The target is a DUF1795 domain-containing protein from unclassified Nocardioides.

Target sequence: MTTENAPTWANVTLSDLLLSLQVPDGWEAEPEEYAVTLRGPSDEDYTPTVTLQEGEPEEPGHDWWLDFTEQIVGHLIDSSPGFELVGQREFRLSSLDAEVYAVTAHWESADPRVPETTQLQAWIWAGSTRMYSFSASTSVAHEERDLPVFDHMLDSVRLLPARP

Starting binder sequence: MEAFERRLAELKRVVERAMEDGRSEKTVRLVARWLVYQFFPQGSPEEVRKVIRELERFIEEYAR

This is the structural model for those sequences.
Amino acid sequence: MTTENAPTWANVTLSDLLLSLQVPDGWEAEPEEYAVTLRGPSDEDYTPTVTLQEGEPEEPGHDWWLDFTEQIVGHLIDSSPGFELVGQREFRLSSLDAEVYAVTAHWESADPRVPETTQLQAWIWAGSTRMYSFSASTSVAHEERDLPVFDHMLDSVRLLPARP
Amino acid sequence: MEAFERRLAELKRVVERAMEDGRSEKTVRLVARWLVYQFFPQGSPEEVRKVIRELERFIEEYAR
Repeated sequence: MTTENAPTWANVTLSDLLLSLQVPDGWEAEPEEYAVTLRGPSDEDYTPTVTLQEGEPEEPGHDWWLDFTEQIVGHLIDSSPGFELVGQREFRLSSLDAEVYAVTAHWESADPRVPETTQLQAWIWAGSTRMYSFSASTSVAHEERDLPVFDHMLDSVRLLPARP
Repeated sequence: MEAFERRLAELKRVVERAMEDGRSEKTVRLVARWLVYQFFPQGSPEEVRKVIRELERFIEEYAR
């Protein structure tokens, strides 16, 4: 089956976040105060988005990060009844000692004009001084098109060295 | 709109639970800033900033 919208990938460096990733050609990057949002081609009903944000772990150590991410997912489940986990992944980025915990979820929209979303939420532990949030969303109607794109973007993340 | 307020209330509950877990204020502010984009993925930058300011006020009130 041919995909007329199969992406051509571009390498994008997000210098303020000290990371790079592959992004489909035609997506636009919008820097914000504490984030970079990558937006795909706007559909009439939904614009697929990926937002990347940096954070600093409160304590050095992988155990803190595991505890932190587990608690946040638990709070999302407990506090958002329309939030349904449909998958999860744990993996390491190929180039660094970075670990990724990612969940895929369906989330019922509280706004009836907005379709139910499919979300890929990932947290990246990049050692004792950096961690990242990778938040990707699209509509459930476009899930088959967009989840593989989000997975590729996440899998392609490379962490750049911190600079003094 | 009631849908926006419901979603905001859900986000505030997550932030409140992080504070109840004993996370530092710095970490709680990080949770709030990160989760806004998950809760409001189609929000404009101006709308997102407004939500973040509301959450920061909520955190400050709780911490007193």

Every structure and every effect on binding described here comes from computation, not from experiment.

## Step 1: V31A/W34F

With V31A/W34F, the binder is expected to bind more tightly. Both positions lie in its second helix. Ala31 still meets the target's Phe68 and Ile72, as valine did. Phe34 takes over the tryptophan's largely hydrophobic site against the target's Phe68, Trp123, Met131 and Ser133, adding Gly55 while giving up Tyr132 and a backbone hydrogen bond to Gln53. Smaller side chains may let the helix settle more comfortably, though neither mutation can be credited alone. This variant becomes the parent sequence.

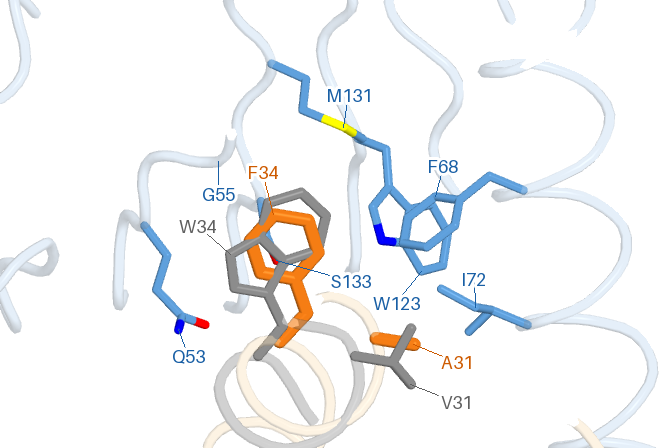
W34F and V31A near target Phe68, Ile72, Trp123 and Met131, with old side chains in gray, new ones in orange and target residues in blue. Here and below, any dashes link polar atoms that lie close in one sampled model; the discussion ignores those that don't recur across predictions.

## Step 2: L30V/F34M/L35F/P45A

After L30V/F34M/L35F/P45A, the binder is predicted to roughly match the parent sequence in affinity. Its pose shifts: Met34 stays beside the target's Met131 and Ser133 but leaves Phe68, while Phe35 trades the target's Leu76 for Phe68, Thr69, Ile72 and Trp123. Val30 moves from target Phe68 to Trp65, and Ala45 loses the proline's contact with target Glu30. The hydrophobic contacts seem to be redistributed without net benefit, and the parent stays.

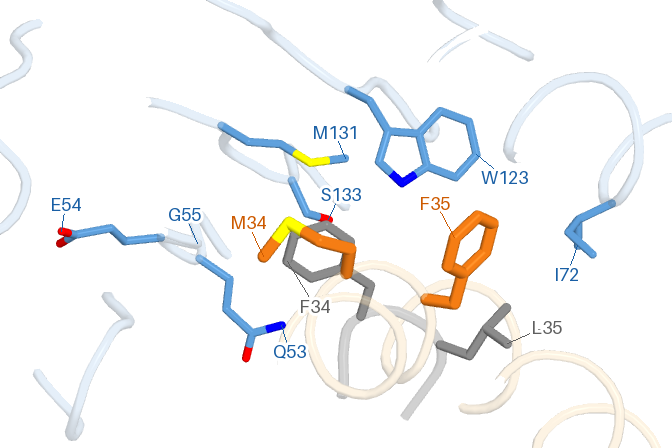
F34M and L35F with target Gln53, Ile72, Trp123 and Met131.

## Step 3: P41L/Q42F

P41L/Q42F appears to hurt predicted binding severely. In the parent, these residues sit in the loop after the second helix, where Pro41 rests against the target's Ser137 and Gln42 lies along its Tyr46 and Thr47, hydrogen bonding to the Thr47 backbone. The variant cannot be placed reliably, so its contacts are unknown. Phenylalanine has no side-chain group to make that bond, and losing proline may loosen the loop.

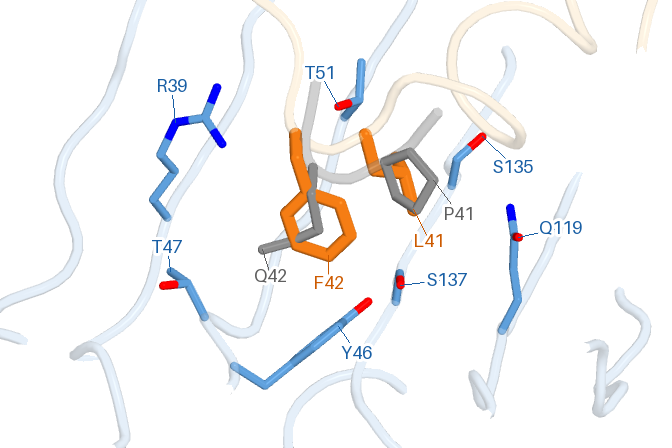
Q42F and P41L beside target Tyr46, Thr47 and Ser137.

## Step 4: F34W/R49I

F34W/R49I leaves the binder's modelled hold on the target looser than the parent's. Trp34 fills much the same site as phenylalanine, exchanging target Gly55 for Tyr132. In the third helix, Ile49 touches the target's Glu33 and Tyr34 but cannot replace the arginine's salt bridge to Glu32. The lost charge pair is a plausible cause, although the larger ring could also contribute. Neither mutation is kept.

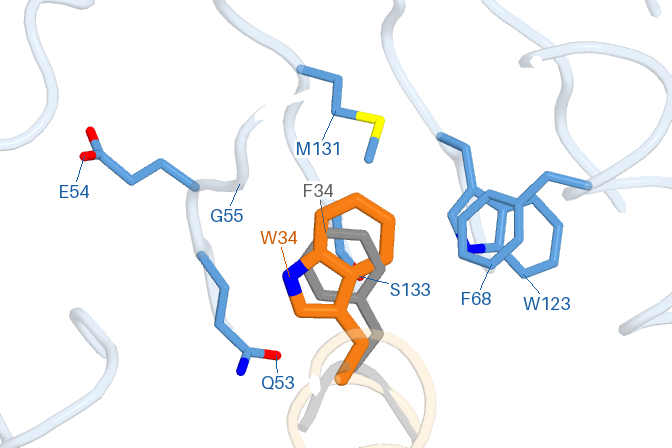
F34W among target Phe68, Trp123, Met131 and Ser133.

## Step 5: E10N/F39Y/P41A/Q42K

With E10N/F39Y/P41A/Q42K, the binder is expected to bind far less tightly, and no trustworthy pose emerges. The parent's Glu10 touches target Pro81, and its Phe39 sits against target Leu76 and Trp107, a greasy spot that may not welcome a tyrosine hydroxyl. The Pro41–Gln42 loop is also altered again. Any of these changes could be responsible, and all are discarded.

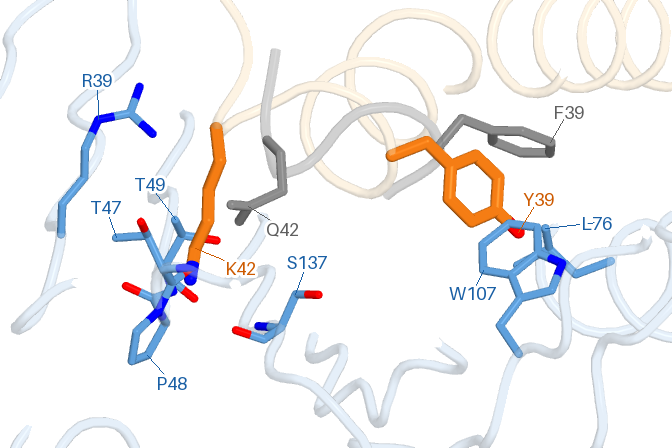
Q42K and F39Y laid onto the earlier design's pose, near target Thr47, Leu76 and Trp107.

## Step 6: V14I/R23E

After V14I/R23E, the computed affinity is about level with the parent's. In the first helix, Val14 only grazes the target, whereas the longer Ile14 reaches its His75, Leu76 and Ser79. In the following loop, Glu23 gives up the arginine's salt bridge to target Asp67 and hydrogen bond to Gln71. It bonds to target His75 instead, as the binder's Asp21 lets go of that residue. Gains and losses may cancel, and the parent is unchanged.

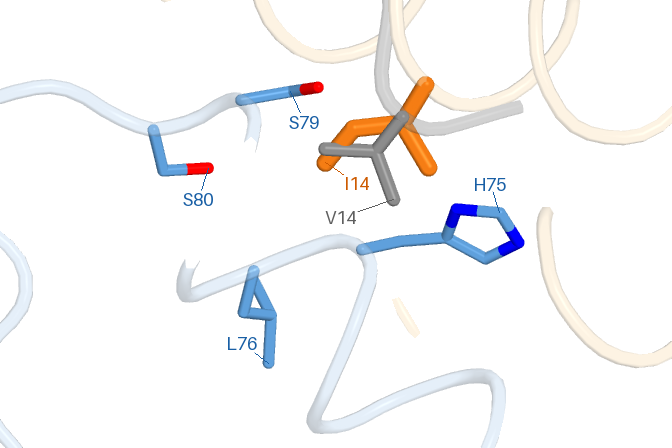
V14I facing target His75, Leu76, Ser79 and Ser80.

## Step 7: D21E/R23E

D21E/R23E seems to matter little for predicted binding. Glu21 touches the target's His75 without the aspartate's hydrogen bond, and Glu23 again supplies a bond to that histidine. Arg23 has now been replaced twice without a clear penalty, which suggests that its salt bridge to target Asp67 is dispensable. The parent is retained.

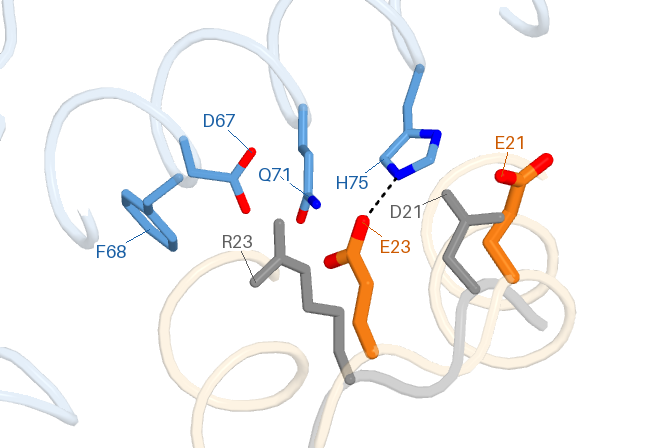
R23E and D21E near target Asp67, Gln71 and His75.

## Step 8: V14P/L30K/F34A/F39A

V14P/L30K/F34A/F39A leaves the predicted hold on the target much looser. Ala34 hardly reaches the site that phenylalanine filled, and Ala39 keeps the target's Trp107 but loses Leu76. Lys30 leaves target Phe68 for Gly55 and Glu56, while Pro14, though it touches target His75, puts a helix-breaking residue in the middle of the first helix. Removing both aromatic rings probably costs much buried surface, but the effects cannot be separated. The variant is dropped.

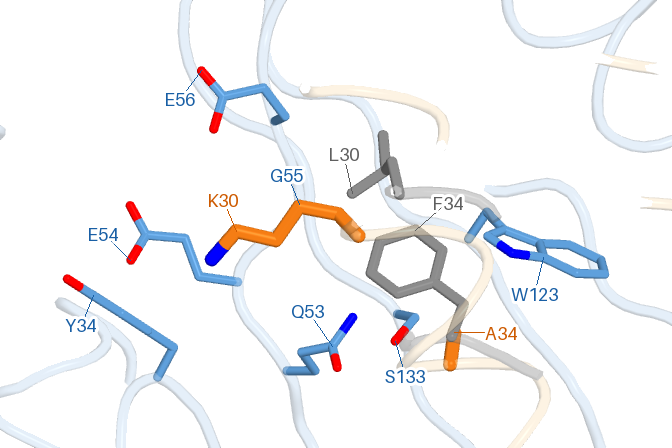
F34A and L30K with target Gln53, Gly55, Glu56 and Trp123.

## Step 9: E10D/D21F/L30M/F39S

With E10D/D21F/L30M/F39S, the binder is expected to bind much more weakly. Met30 keeps the target's Phe68 and adds Gly55, Glu56 and Met131, but the other positions retreat. Asp10 loses target Pro81, Phe21 cannot hydrogen bond to target His75, and the small, polar Ser39 leaves target Leu76 and only brushes Trp107. As in step 8, a large loss accompanies removal of the ring at position 39, hinting that it is an anchor. Nothing is carried forward.

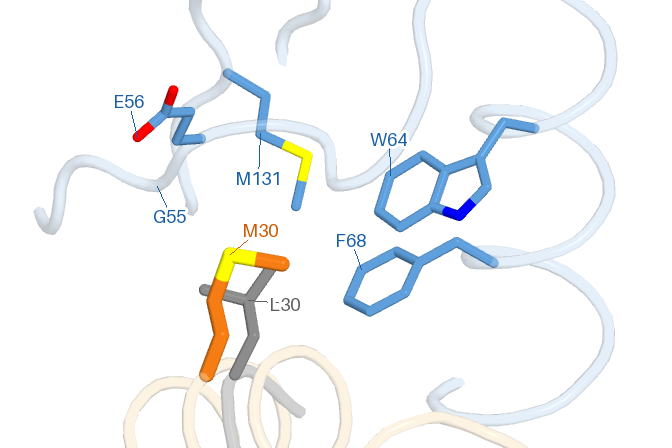
L30M beside target Gly55, Glu56, Phe68 and Met131.

## Step 10: E10Q/R33V

After E10Q/R33V, the binder is predicted to lose affinity relative to the parent sequence. Gln10 touches the target's Pro81 just as glutamate did. Val33 preserves the backbone hydrogen bond to target Gln53 but no longer reaches Tyr34. Elsewhere, the binder's Arg49 loses its salt bridge to target Glu32, which bonds to the binder's Tyr37 instead. That exchange, or valine's poor fit in helices, may explain the decline. The parent stands.

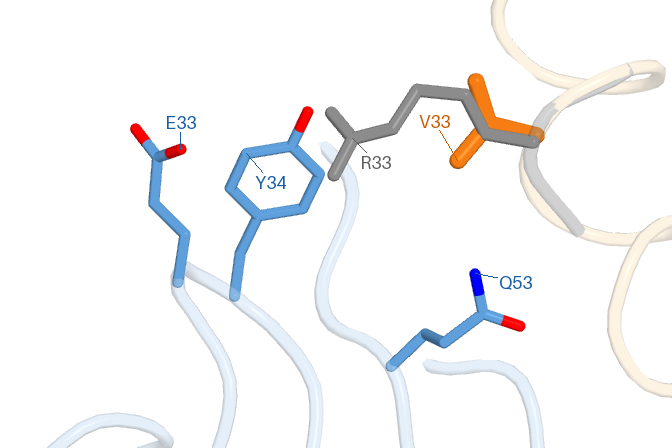
R33V near target Glu33, Tyr34 and Gln53.

## Step 11: R33N/F34L

R33N/F34L looks harmful to binding in the model. Asn33 likewise keeps the backbone bond to the target's Gln53 and loses Tyr34. Leu34 still touches target Gln53, Phe68 and Ser133 but falls short of Trp123 and Met131. Leucine is hydrophobic, yet it may fill this site too shallowly. The pair is not adopted.

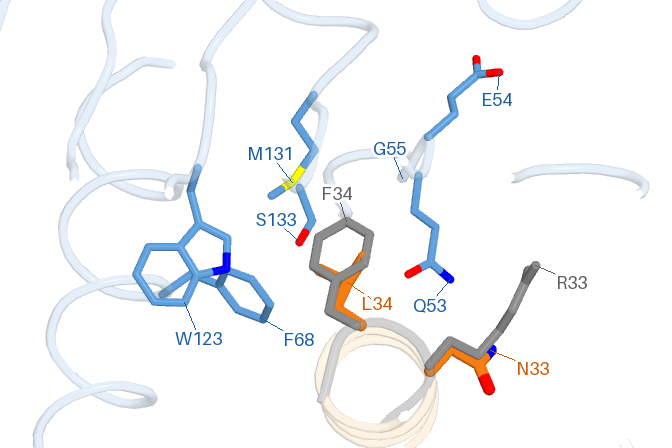
F34L and R33N with target Gln53, Phe68, Trp123 and Met131.

## Step 12: R33K/Q42T

R33K/Q42T leaves the computed hold on the target far weaker than the parent's. Lys33 reproduces the arginine's contacts, but the shorter Thr42 retains only target Tyr46 and loses the hydrogen bond to the Thr47 backbone. The pose shifts, and the binder's Asp21 and Arg23 lose their links to target His75 and Asp67. Since position 33 changes so little, suspicion falls on the loss of Gln42, whose reach may help set the binder's orientation. The parent stays.

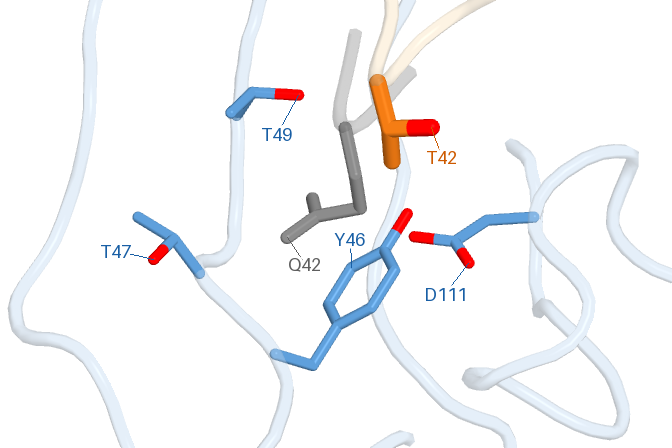
Q42T beside target Tyr46, Thr47 and Thr49.

## Step 13: A18L/R23Y/R33A/Q38I

With A18L/R23Y/R33A/Q38I, the binder is expected to bind more tightly. Gln38 lay against the target's Gln121; Ile38 keeps that contact and the backbone hydrogen bond to Gln119 while also reaching Leu76, Trp107 and Trp123. Leu18 meets target Ile72 and His75, where alanine made little contact. Tyr23 trades the arginine's polar links for packing against target Phe68, and Ala33 keeps the backbone bond to target Gln53.

Better coverage of hydrophobic surface is the likely explanation, even though Phe34 slips away from target Gly55 and Phe68. No single mutation is isolated, and all four enter the new parent sequence.

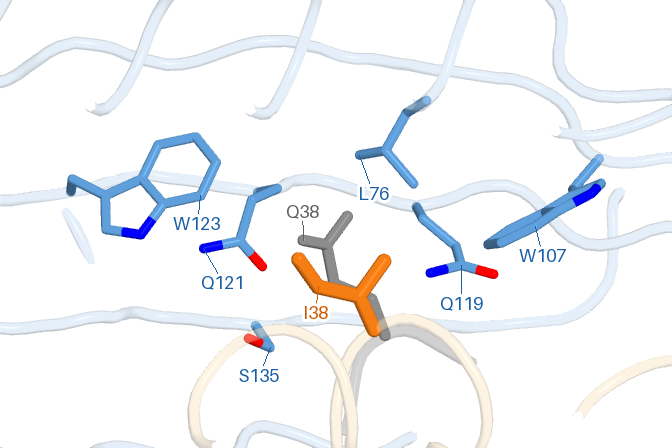
Q38I among target Leu76, Trp107, Gln121 and Trp123.

## Step 14: A3Y/R7W/I38V/Q42R

After A3Y/R7W/I38V/Q42R, the binder is predicted to fall far below the new parent in affinity. Tyr3 still touches the target's Asp111, and Trp7 adds target Ser109 and Ala110 to the existing Trp107 contact. However, the shorter Val38 loses target Leu76, Trp123 and the backbone bond to Gln119. Arg42 bonds to the backbone of target Asp45, abandoning the glutamine's bonds to Thr47 and Thr49. These losses probably outweigh the added bulk on the first helix, and the variant is set aside.

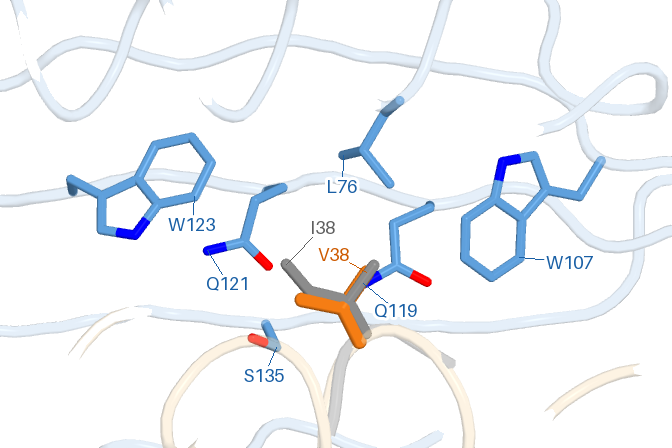
I38V with target Leu76, Trp107, Gln119 and Trp123.

## Step 15: E2S/R7K/G43A/S44T

E2S/R7K/G43A/S44T seems to make little difference to modelled binding. Positions 2 and 44 have no lasting contact with the target before or after, and Lys7 lies against its Trp107 as arginine did. Ala43 loses the glycine's backbone hydrogen bond to target Arg39, apparently at little cost. The parent is kept.

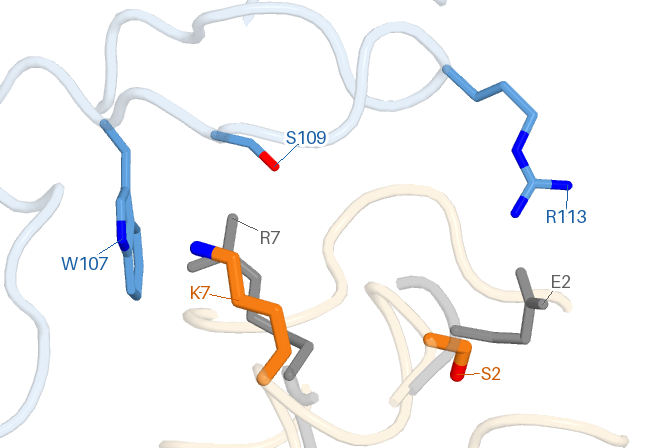
R7K and E2S, shown with target Trp107, Ser109 and Arg113.

## Step 16: R6Q/R7K/F34W/V48I

R6Q/R7K/F34W/V48I leaves the predicted hold about as it was. Gln6 and Ile48 stay at or beyond the edge of the interface, and Lys7 now only skims the target's Trp107. Trp34 adds target Phe68 and Ile72, but the binder's Ala31 loses Ile72, and its Leu35 and Ile38 lose Leu76. The larger ring may gain contacts at its neighbors' expense, so phenylalanine has no clear advantage in this background. The parent does not change.

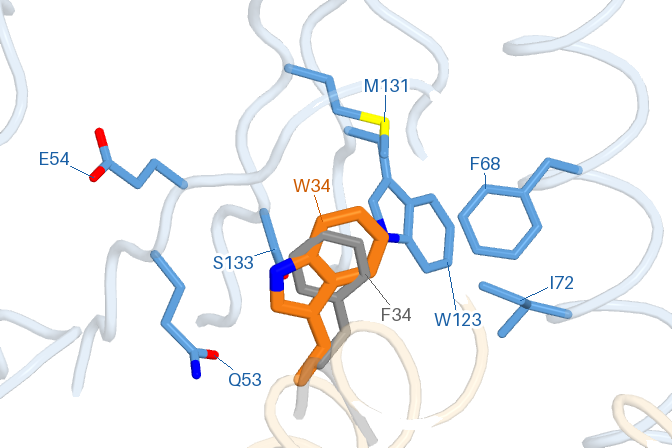
F34W among target Phe68, Ile72, Trp123 and Met131.

## Step 17: T27S/E54D

With T27S/E54D, the binder is expected to bind about as tightly as the parent. Near the start of the second helix, Ser27 preserves the threonine's hydrogen bond to target Glu58 but, lacking its methyl group, loses target Trp64 and Phe68. That packing appears to count for little. The binder's position 54 stays away from the target with either acidic residue, and neither mutation is kept.

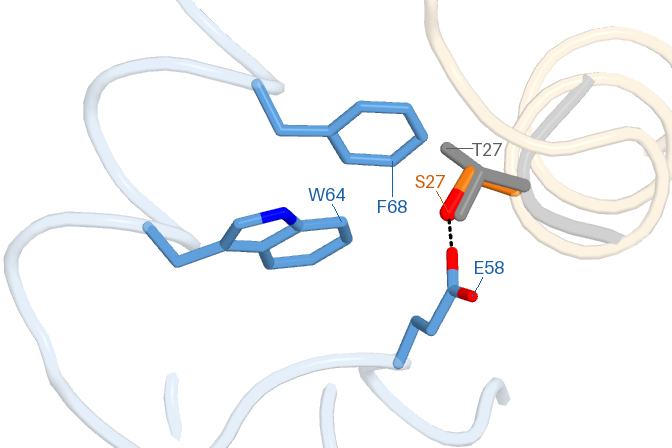
T27S near target Glu58, Trp64 and Phe68.

## What the target asks of a binder

The best design is the parent sequence from step 13, which carries A18L/R23Y/V31A/R33A/W34F/Q38I. It has a confidently modelled interface and is predicted to bind more tightly than the starting binder.

Final binder sequence: MEAFERRLAELKRVVERLMEDGYSEKTVRLAAAFLVYIFFPQGSPEEVRKVIRELERFIEEYAR

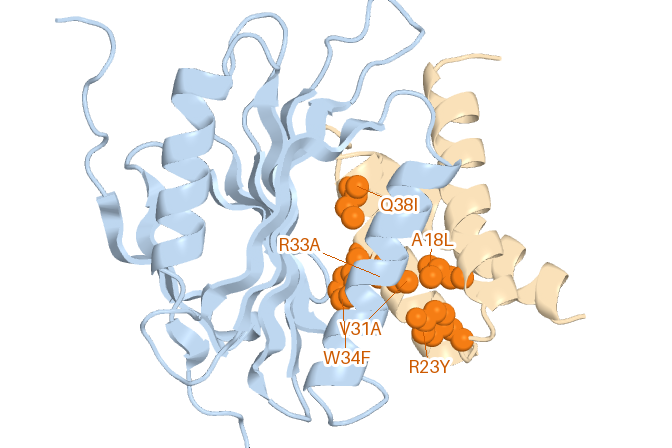
The whole final complex, with the target in pale blue, the binder in pale orange and the side chains that differ from the start as orange spheres.

The predictions favor a hydrophobic face on the binder's second helix: an aromatic ring at 34 against the target's Trp123 and Met131, isoleucine at 38 reaching its Leu76, Trp107 and Trp123, and phenylalanine at 39 against its Leu76 and Trp107. Small residues suffice at 31 and 33, while Leu18 and Tyr23 extend the coverage to the target's Ile72 and Phe68.

They also favor keeping particular polar contacts. Gln42 hydrogen bonds to the target's Thr47 backbone and Thr49, and every variant replacing it fares far worse, as does every variant replacing Phe39. Arg49 pairs with the target's Glu32, and a hydroxyl at 27 serves its Glu58. Conservative changes at 2, 6, 7, 44, 48 and 54 appear tolerated.

What the predictions discourage is shrinking position 34 to leucine or alanine, shortening Ile38, making position 39 small or polar, and disturbing Pro41 or Gln42. Because the mutations always come in groups, these preferences are inferences, strongest where several steps agree.